The starting design is a 64-residue helical minibinder set against a bacterial HAD family acid phosphatase. Structures and effects on binding throughout are presumably reasonable computed guesses, not measurements.

Target: MHKAVIFDIDGTLADSRHRLQYIEQQPKQWDKFFSESLKDRYIPAVYNEYKKHKKAGNKIMILTGRPEVQRTITEEWLYKKDIRYDELYMCPNKLTNTPQHEVKEAVILSLILQYKLIAAYDDNELMKPIYNRLNIPFFLVQNNKIKE

Starting binder: MSPAELRRRLRDLLVIIIVARRKGGSTPATKKRLKREVREQTADLPDEIRDPFRSFANAVIDRL

The two are predicted to dock like this:
Amino acid sequence: MHKAVIFDIDGTLADSRHRLQYIEQQPKQWDKFFSESLKDRYIPAVYNEYKKHKKAGNKIMILTGRPEVQRTITEEWLYKKDIRYDELYMCPNKLTNTPQHEVKEAVILSLILQYKLIAAYDDNELMKPIYNRLNIPFFLVQNNKIKE
Amino acid sequence: MSPAELRRRLRDLLVIIIVARRKGGSTPATKKRLKREVREQTADLPDEIRDPFRSFANAVIDRL
Repeated sequence: MHKAVIFDIDGTLADSRHRLQYIEQQPKQWDKFFSESLKDRYIPAVYNEYKKHKKAGNKIMILTGRPEVQRTITEEWLYKKDIRYDELYMCPNKLTNTPQHEVKEAVILSLILQYKLIAAYDDNELMKPIYNRLNIPFFLVQNNKIKE
Repeated sequence: MSPAELRRRLRDLLVIIIVARRKGGSTPATKKRLKREVREQTADLPDEIRDPFRSFANAVIDRL
């Protein structure tokens, strides 16, 4: 089986903090919050891990809670940041009411049959017990830094 | 449909089935319902893609 690594986007590869202003006030400007995602800066500590794994020949799997309807803008951002991935998995539109960590766990379970998952990067603490149960090394991202 | 779009569609279907299977548990009714859903959602695929995918998805439904 090929070795693969998993990267989240929001709060992991991408710094979304500059656009939070659009949903912190009423009325919430969801359309602008999403469209401004193209202006996200990458998080250097995580980007360096991506480059390390890419150079090592590991498959790059991107696993985001963003719903599938946002695929085009998400792919554009990844292309602009020169992030080359083998798979981009997004939340199926049918599952938008399911907690994101549960959707991500289902994706991970579907991937362990095909890949040796050797590292995962996410800013969501709820992913820690999921990766721990599966013996997948998990690196929590907080404040644009890798903790662990 | 491109090969990449087909792979994405089948992965999404598998993920939906896994989430539903975990919610419904190991009952025969849940397994039967999910196998029917797999059948319905793959009916438009060529046999050489459809049949292996159905076999795999059904095994996941049974063993998860």

Helix 1 of the binder supplies most of the interface. L14, V15, I18 and R22 lie along a target helix running through E105, A106, V107, L109 and S110, while D12, I16 and V19 meet the target loop containing P92, K94 and L95. R8 pairs with target E68, R11 rests on target Y89, and F56 reaches from helix 3 to target L113. Below, every residue numbered above 64 belongs to the target, and the rest to the binder.

The first variant combines A4K, R22L and K23R. A4 has no steady contact, R22 pairs with target E105 and lies against L109, and K23 grazes T98. In the prediction, this looks like a better binder than the start, and it becomes the current lead. L22 gives up the salt bridge but packs against E105 and L109, R23 forms a new bridge to E102, and L64 also reaches L109. K4 stays free. Nonpolar cover for L109 and arginine's reach may both help, though neither is isolated.

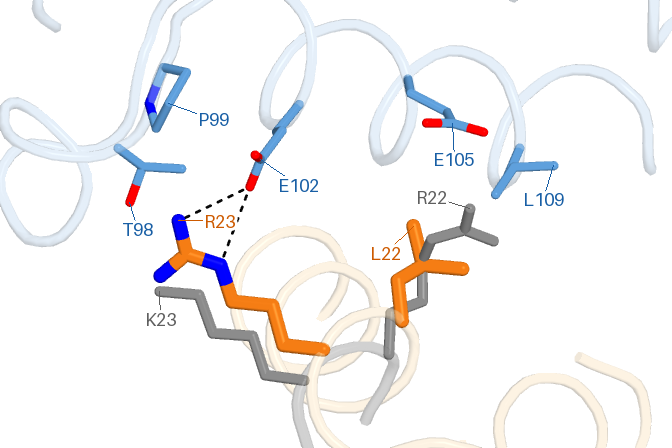
R22L and K23R near target E102, E105 and L109, with old side chains gray, new ones orange and target residues blue. These views use one predicted model apiece and draw its polar contacts as dashes; a bond that most other predictions lack is treated as absent in the text.

Next come R11M, R23H and F56H. In the lead, R11 bridges to target E87 and rests on Y89, R23 bridges to E102, and F56 touches L113. With these mutations, the complex is predicted to be far less stable. No reliable pose emerges. Removing two salt-bridging arginines at once is a plausible cause.

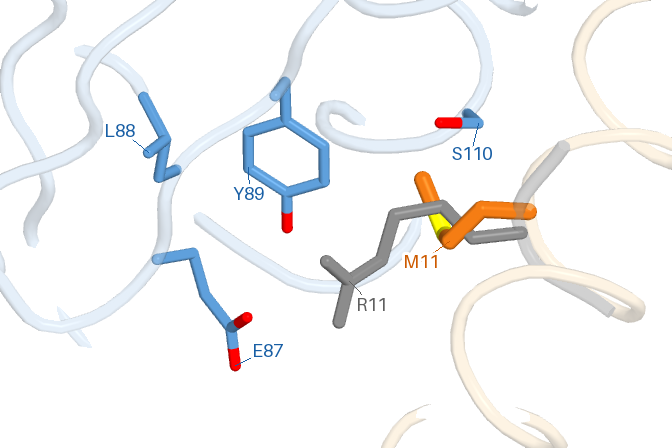
R11M, overlaid on the earlier pose, near target E87 and Y89.

R11I, L14F and R63L alter the E87 partner, a leucine against target S110 and an arginine that brushes L113. The computed verdict is sharply reduced binding. The binder has no dependable placement. Isoleucine cannot pair with E87, and phenylalanine may crowd S110, but their effects cannot be separated.

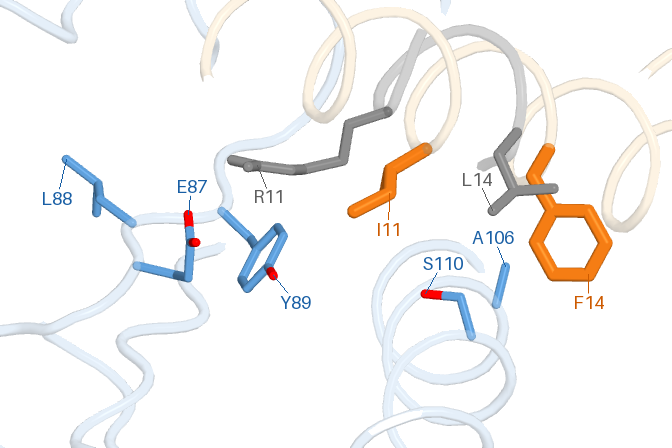
R11I and L14F near target E87, Y89 and S110.

R11W alone replaces the arginine that meets target E87 and Y89. So edited, the binder is expected to bind much less strongly. Its position becomes uncertain. A bulky, neutral ring apparently cannot stand in for a flexible chain whose positive tip reaches a carboxylate.

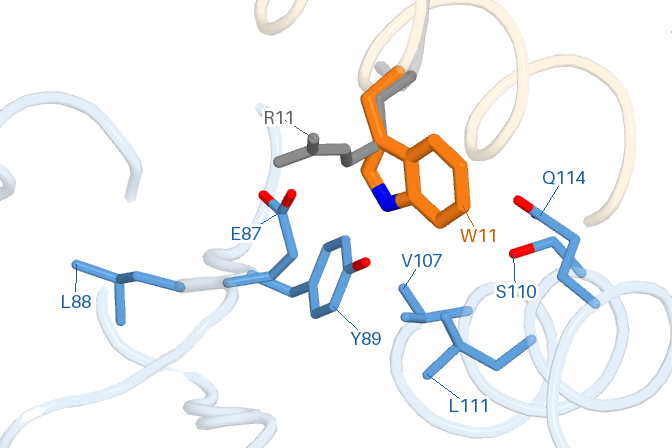
R11W near target E87, L88 and Y89.

L64A trims the terminal residue, which leans on target L109. Predicted affinity improves, and this variant becomes the lead. A64 only skims L109, but F56 gains Q114, and V60 and R63 settle on L113. R8 loses its packing on R71, and L14 eases off S110. The smaller end residue may let helix 3 sit closer to the target.

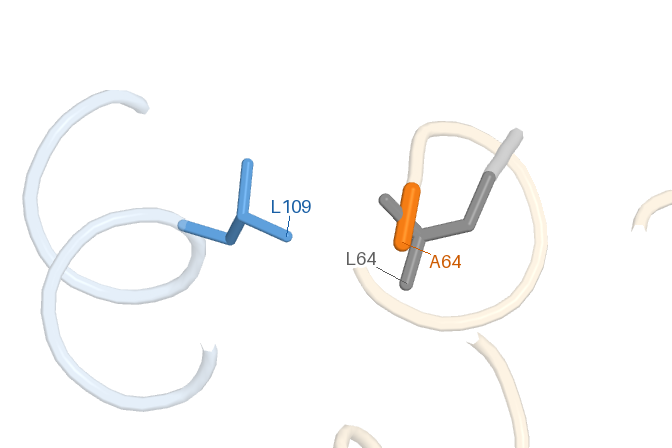
L64A beside target L109.

R11W is now paired with N at position 63 (R63N). In this lead, R11 meets target E87 and Y89 and hydrogen-bonds to the L88 backbone, despite lying near the positive R71; R63 packs against L113. Under this variant, the modelled interaction is strongly disfavoured. No clear binding mode is found. R11W did the same alone, so little can be said about R63N.

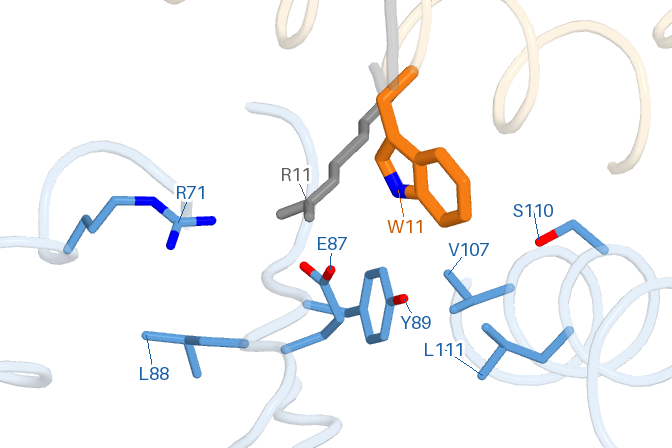
R11W near target R71, E87, L88 and Y89.

R11M, V15T and R23H change both bridging arginines and a valine nestled against target P92 and V107. The model makes this look like a worse binder than the lead. The pose shifts: M11 moves to P92, T15 just reaches L95, H23 finds no steady partner, and R8 loses its bridge to E68. Lost charge pairs and a hydroxyl in a nonpolar site could each contribute.

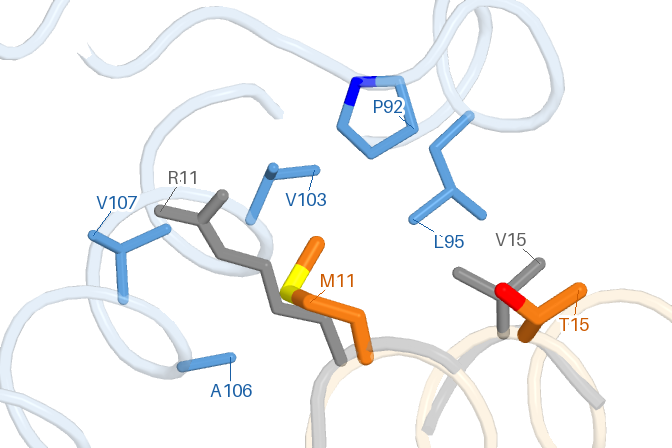
R11M and V15T near target P92, L95 and V107, with the old binder overlaid on the new pose.

A64Q lengthens the terminal alanine, which lightly touches target L109. Assuming the binder acquires it, the complex should be much less stable, by the prediction. Q64 makes no lasting contact, and R11 loses its bond to the L88 backbone. The contacts hardly explain so large a drop, although alanine has now outdone two larger residues here.

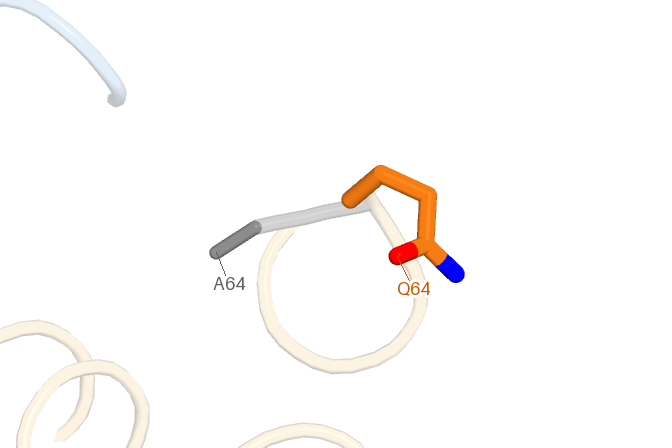
A64Q, with the old binder overlaid on the new pose.

F56M and R63D both fall on helix 3, where F56 covers target S110, L113 and Q114, and R63 adjoins L113. The predicted verdict is greatly reduced binding. Neither new residue holds a contact. R11 leaves E87 and L88 for Q114, and K4 pairs with E75, suggesting that helix 1 slips when helix 3 lets go.

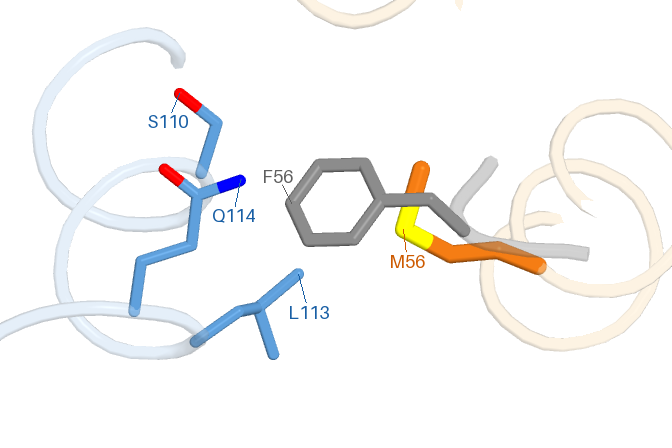
F56M near target S110, L113 and Q114.

R8Y and F56S replace the arginine paired with target E68 and the ring over S110, L113 and Q114. With both mutations, the binder is modelled to bind far less strongly. Y8 packs against R71 without the salt bridge, and S56 loses hold of the target. Serine is probably too short, but either loss could matter.

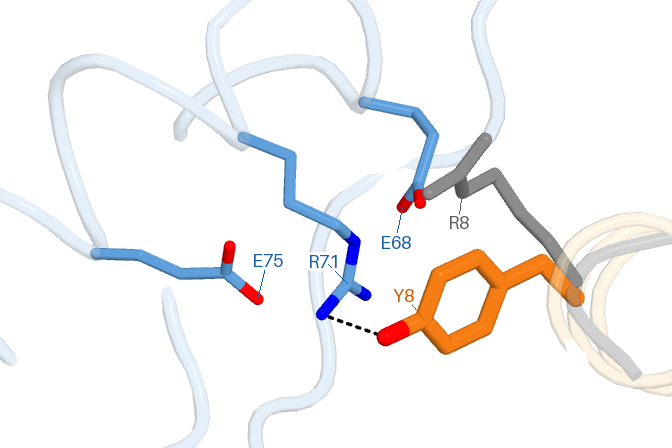
R8Y near target E68, R71 and E75.

K4H and R23N change a lysine with no steady contact and the arginine paired with target E102. Computed affinity falls far below the lead's. The model cannot place the binder with confidence. R23N is the likelier cause, since asparagine has neither arginine's charge nor its length.

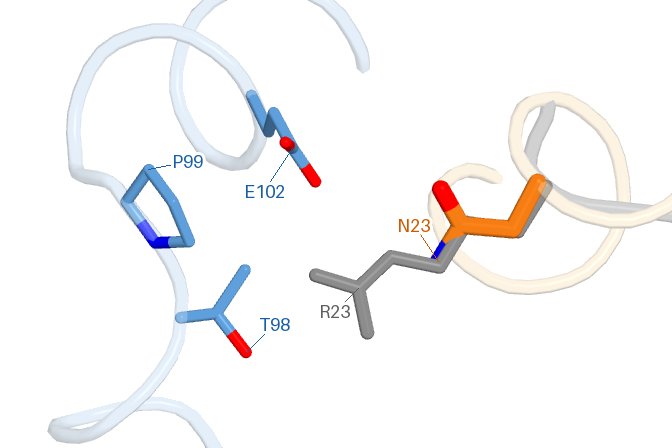
R23N, overlaid on the earlier pose, near target T98, P99 and E102.

I18T puts a smaller, more polar residue where isoleucine meets target A106 and L109. The predicted interaction is essentially unaffected, and the lead is kept. T18 holds both contacts, and V60 picks up S110. Threonine's similar branched shape seems to be enough.

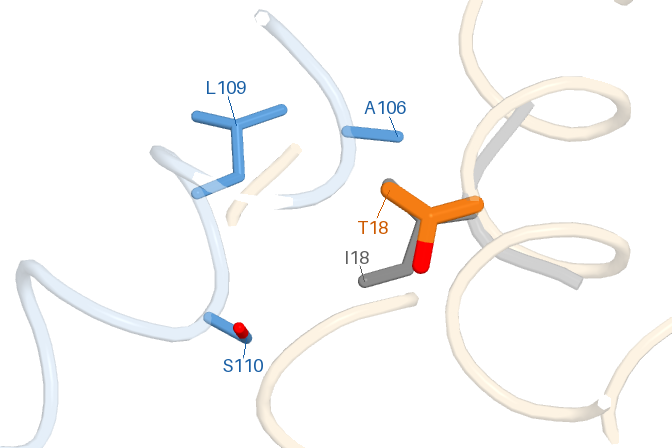
I18T near target A106, L109 and S110.

R8M, V19A and V60F alter the E68 partner, a valine loosely surrounded by target L95, T98, E102, V103 and A106, and a valine against L113. As modelled, this looks like a much worse binder. It has no trustworthy pose. A lost bridge, a gap at 19 and crowding at 60 are all possible reasons.

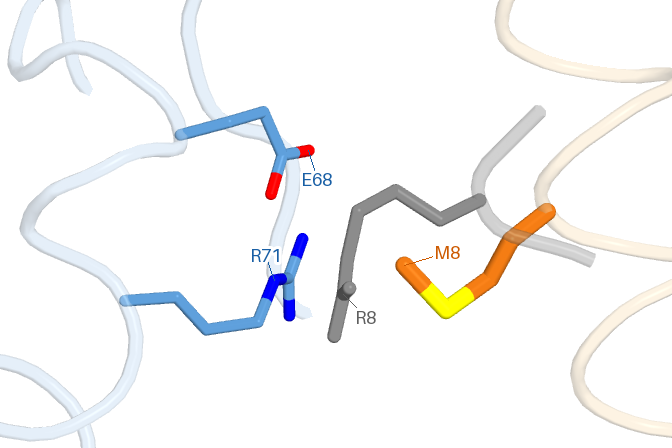
R8M near target E68 and R71.

R11W returns by itself, this time in the lead carrying A64, where R11 engages target E87, L88 and Y89. The complex is predicted to be far less stable. Once more no pose is well defined, which reinforces the inference that tryptophan does not suit this site.

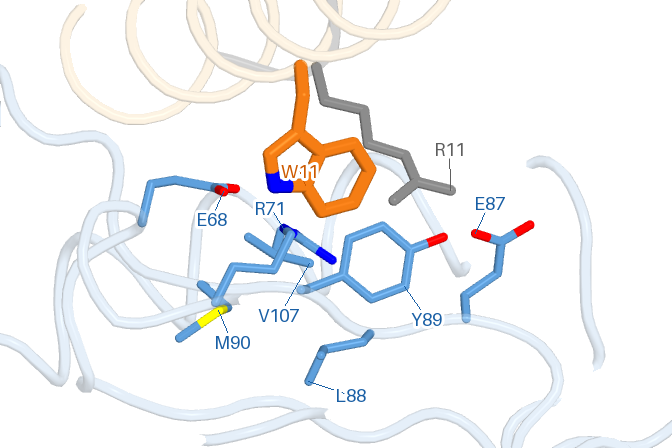
R11W, overlaid on the earlier pose, near target E87, L88 and Y89.

P46D changes a loop proline that has no steady contact with the target. The modelled verdict is reduced binding. D46 is equally detached, while R8 shifts its packing from E68 to R71 and R11 loses the L88 bond. Proline may help hold the binder's shape, but the contacts give no direct explanation.

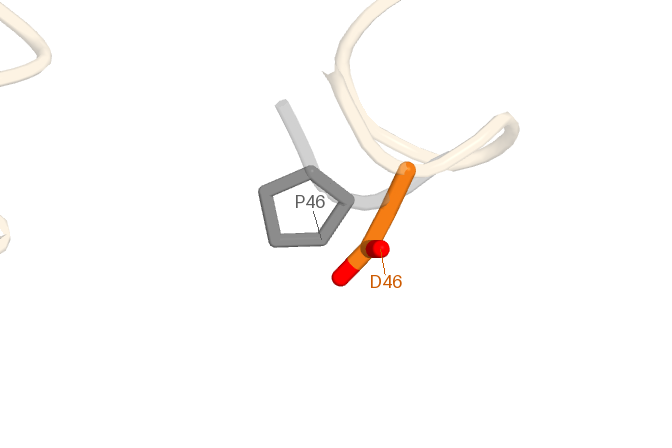
P46D in a loop of the binder.

D12N, L14V and F56D follow. D12 packs against target P92 near the like-charged E68, L14 grazes S110, and F56 covers S110, L113 and Q114. This binder is expected to bind much less strongly. N12 gains a hydrogen bond to E68, V14 still grazes S110, and E37 pairs with K94. However, D56 makes no steady contact, V60 leaves L113, and R11 loses L88. A short, charged side chain facing L113 plausibly outweighs the gains.

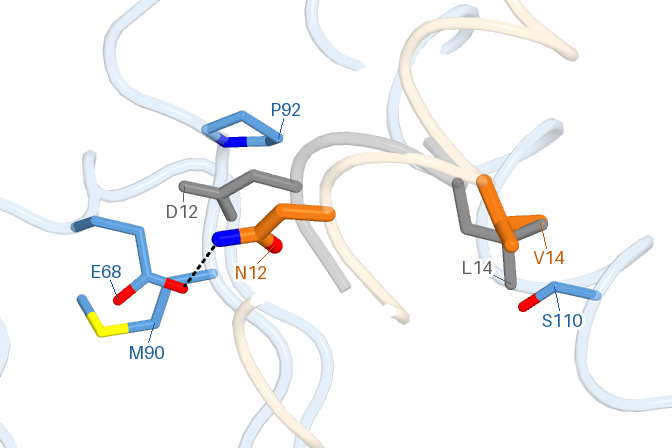
D12N and L14V near target E68, P92 and S110.

L34G and R36K lie in helix 2, where neither original residue holds the target. Computed affinity improves, making this the new lead. The replacements also stay clear of the interface, yet V60 gains L109 and S110, and R63 reaches I112. R11 gives up the L88 bond and I18 leaves L109. The effect is presumably indirect, perhaps a repositioning of helix 3, and cannot be assigned to either mutation.

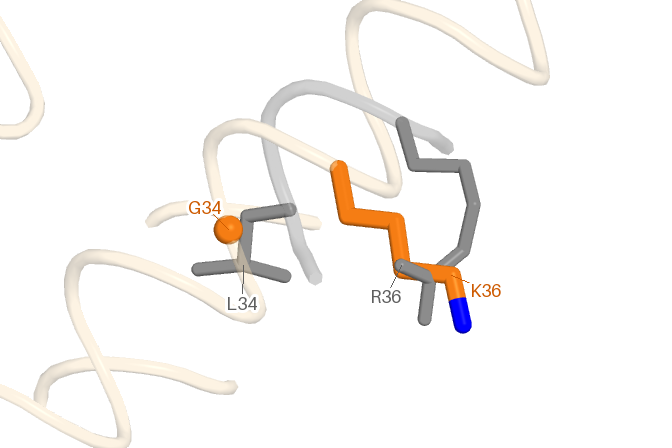
L34G and R36K in helix 2 of the binder.

I18T, G24A and F56H change an isoleucine against target A106, a glycine without steady contacts and the ring over S110, L113 and Q114. The modelled interaction is about the same, so the lead stands. T18 keeps A106, and A24 stays free. H56 retains the packing and adds hydrogen bonds to S110 and Q114, while R7 loses a bridge to E87 and V15 leaves V107. Gains and losses may cancel.

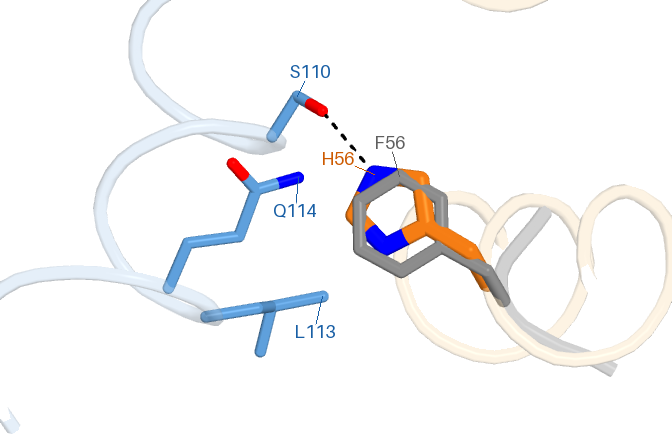
F56H near target S110, L113 and Q114.

F56H alone swaps that same ring over target S110, L113 and Q114. In the prediction, it looks neither better nor worse than the lead, and is not carried forward. H56 bonds to the S110 backbone and packs against Q114, but both it and V60 lose L113, and R7 loses E87. Histidine seems to trade nonpolar contact for polar contact evenly.

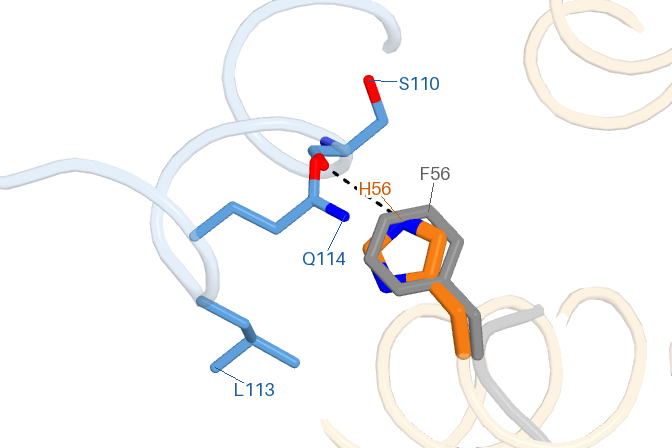
F56H on its own near target S110, L113 and Q114.

The best design overall carries A4K, R22L, K23R, L34G, R36K and L64A. It is predicted to bind far better than the start, with a confidently modelled interface.

Final binder: MSPKELRRRLRDLLVIIIVARLRGGSTPATKKRGKKEVREQTADLPDEIRDPFRSFANAVIDRA

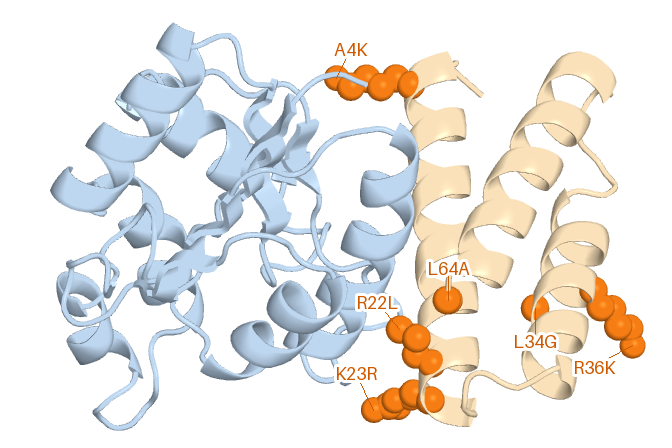
The whole final complex, with the target pale blue, the binder pale orange and side chains that differ from the start as orange spheres.

For this target, the predictions favour arginines along helix 1 that reach its glutamates: R7 and R11 to E87, R8 to E68, and R23 to E102. The evidence is firmest at 11, where tryptophan alone is very costly; 8 and 23 were only changed alongside other positions. Between these charges, the favoured design has aliphatic side chains, with V15 on P92 and V107, I16 on K94 and L95, and L22 on E105 and L109. Position 18 accepts isoleucine or threonine against A106.

On helix 3, the predictions favour a flat ring at 56, either phenylalanine or histidine, supported by V60 against L109, S110 and L113, R63 against I112, and a small alanine at 64. They argue against neutralising the bridging arginines, enlarging residue 64 or replacing P46 with aspartate. Methionine, serine and aspartate at 56 also look best avoided, as each loses target contact, though none was tried alone.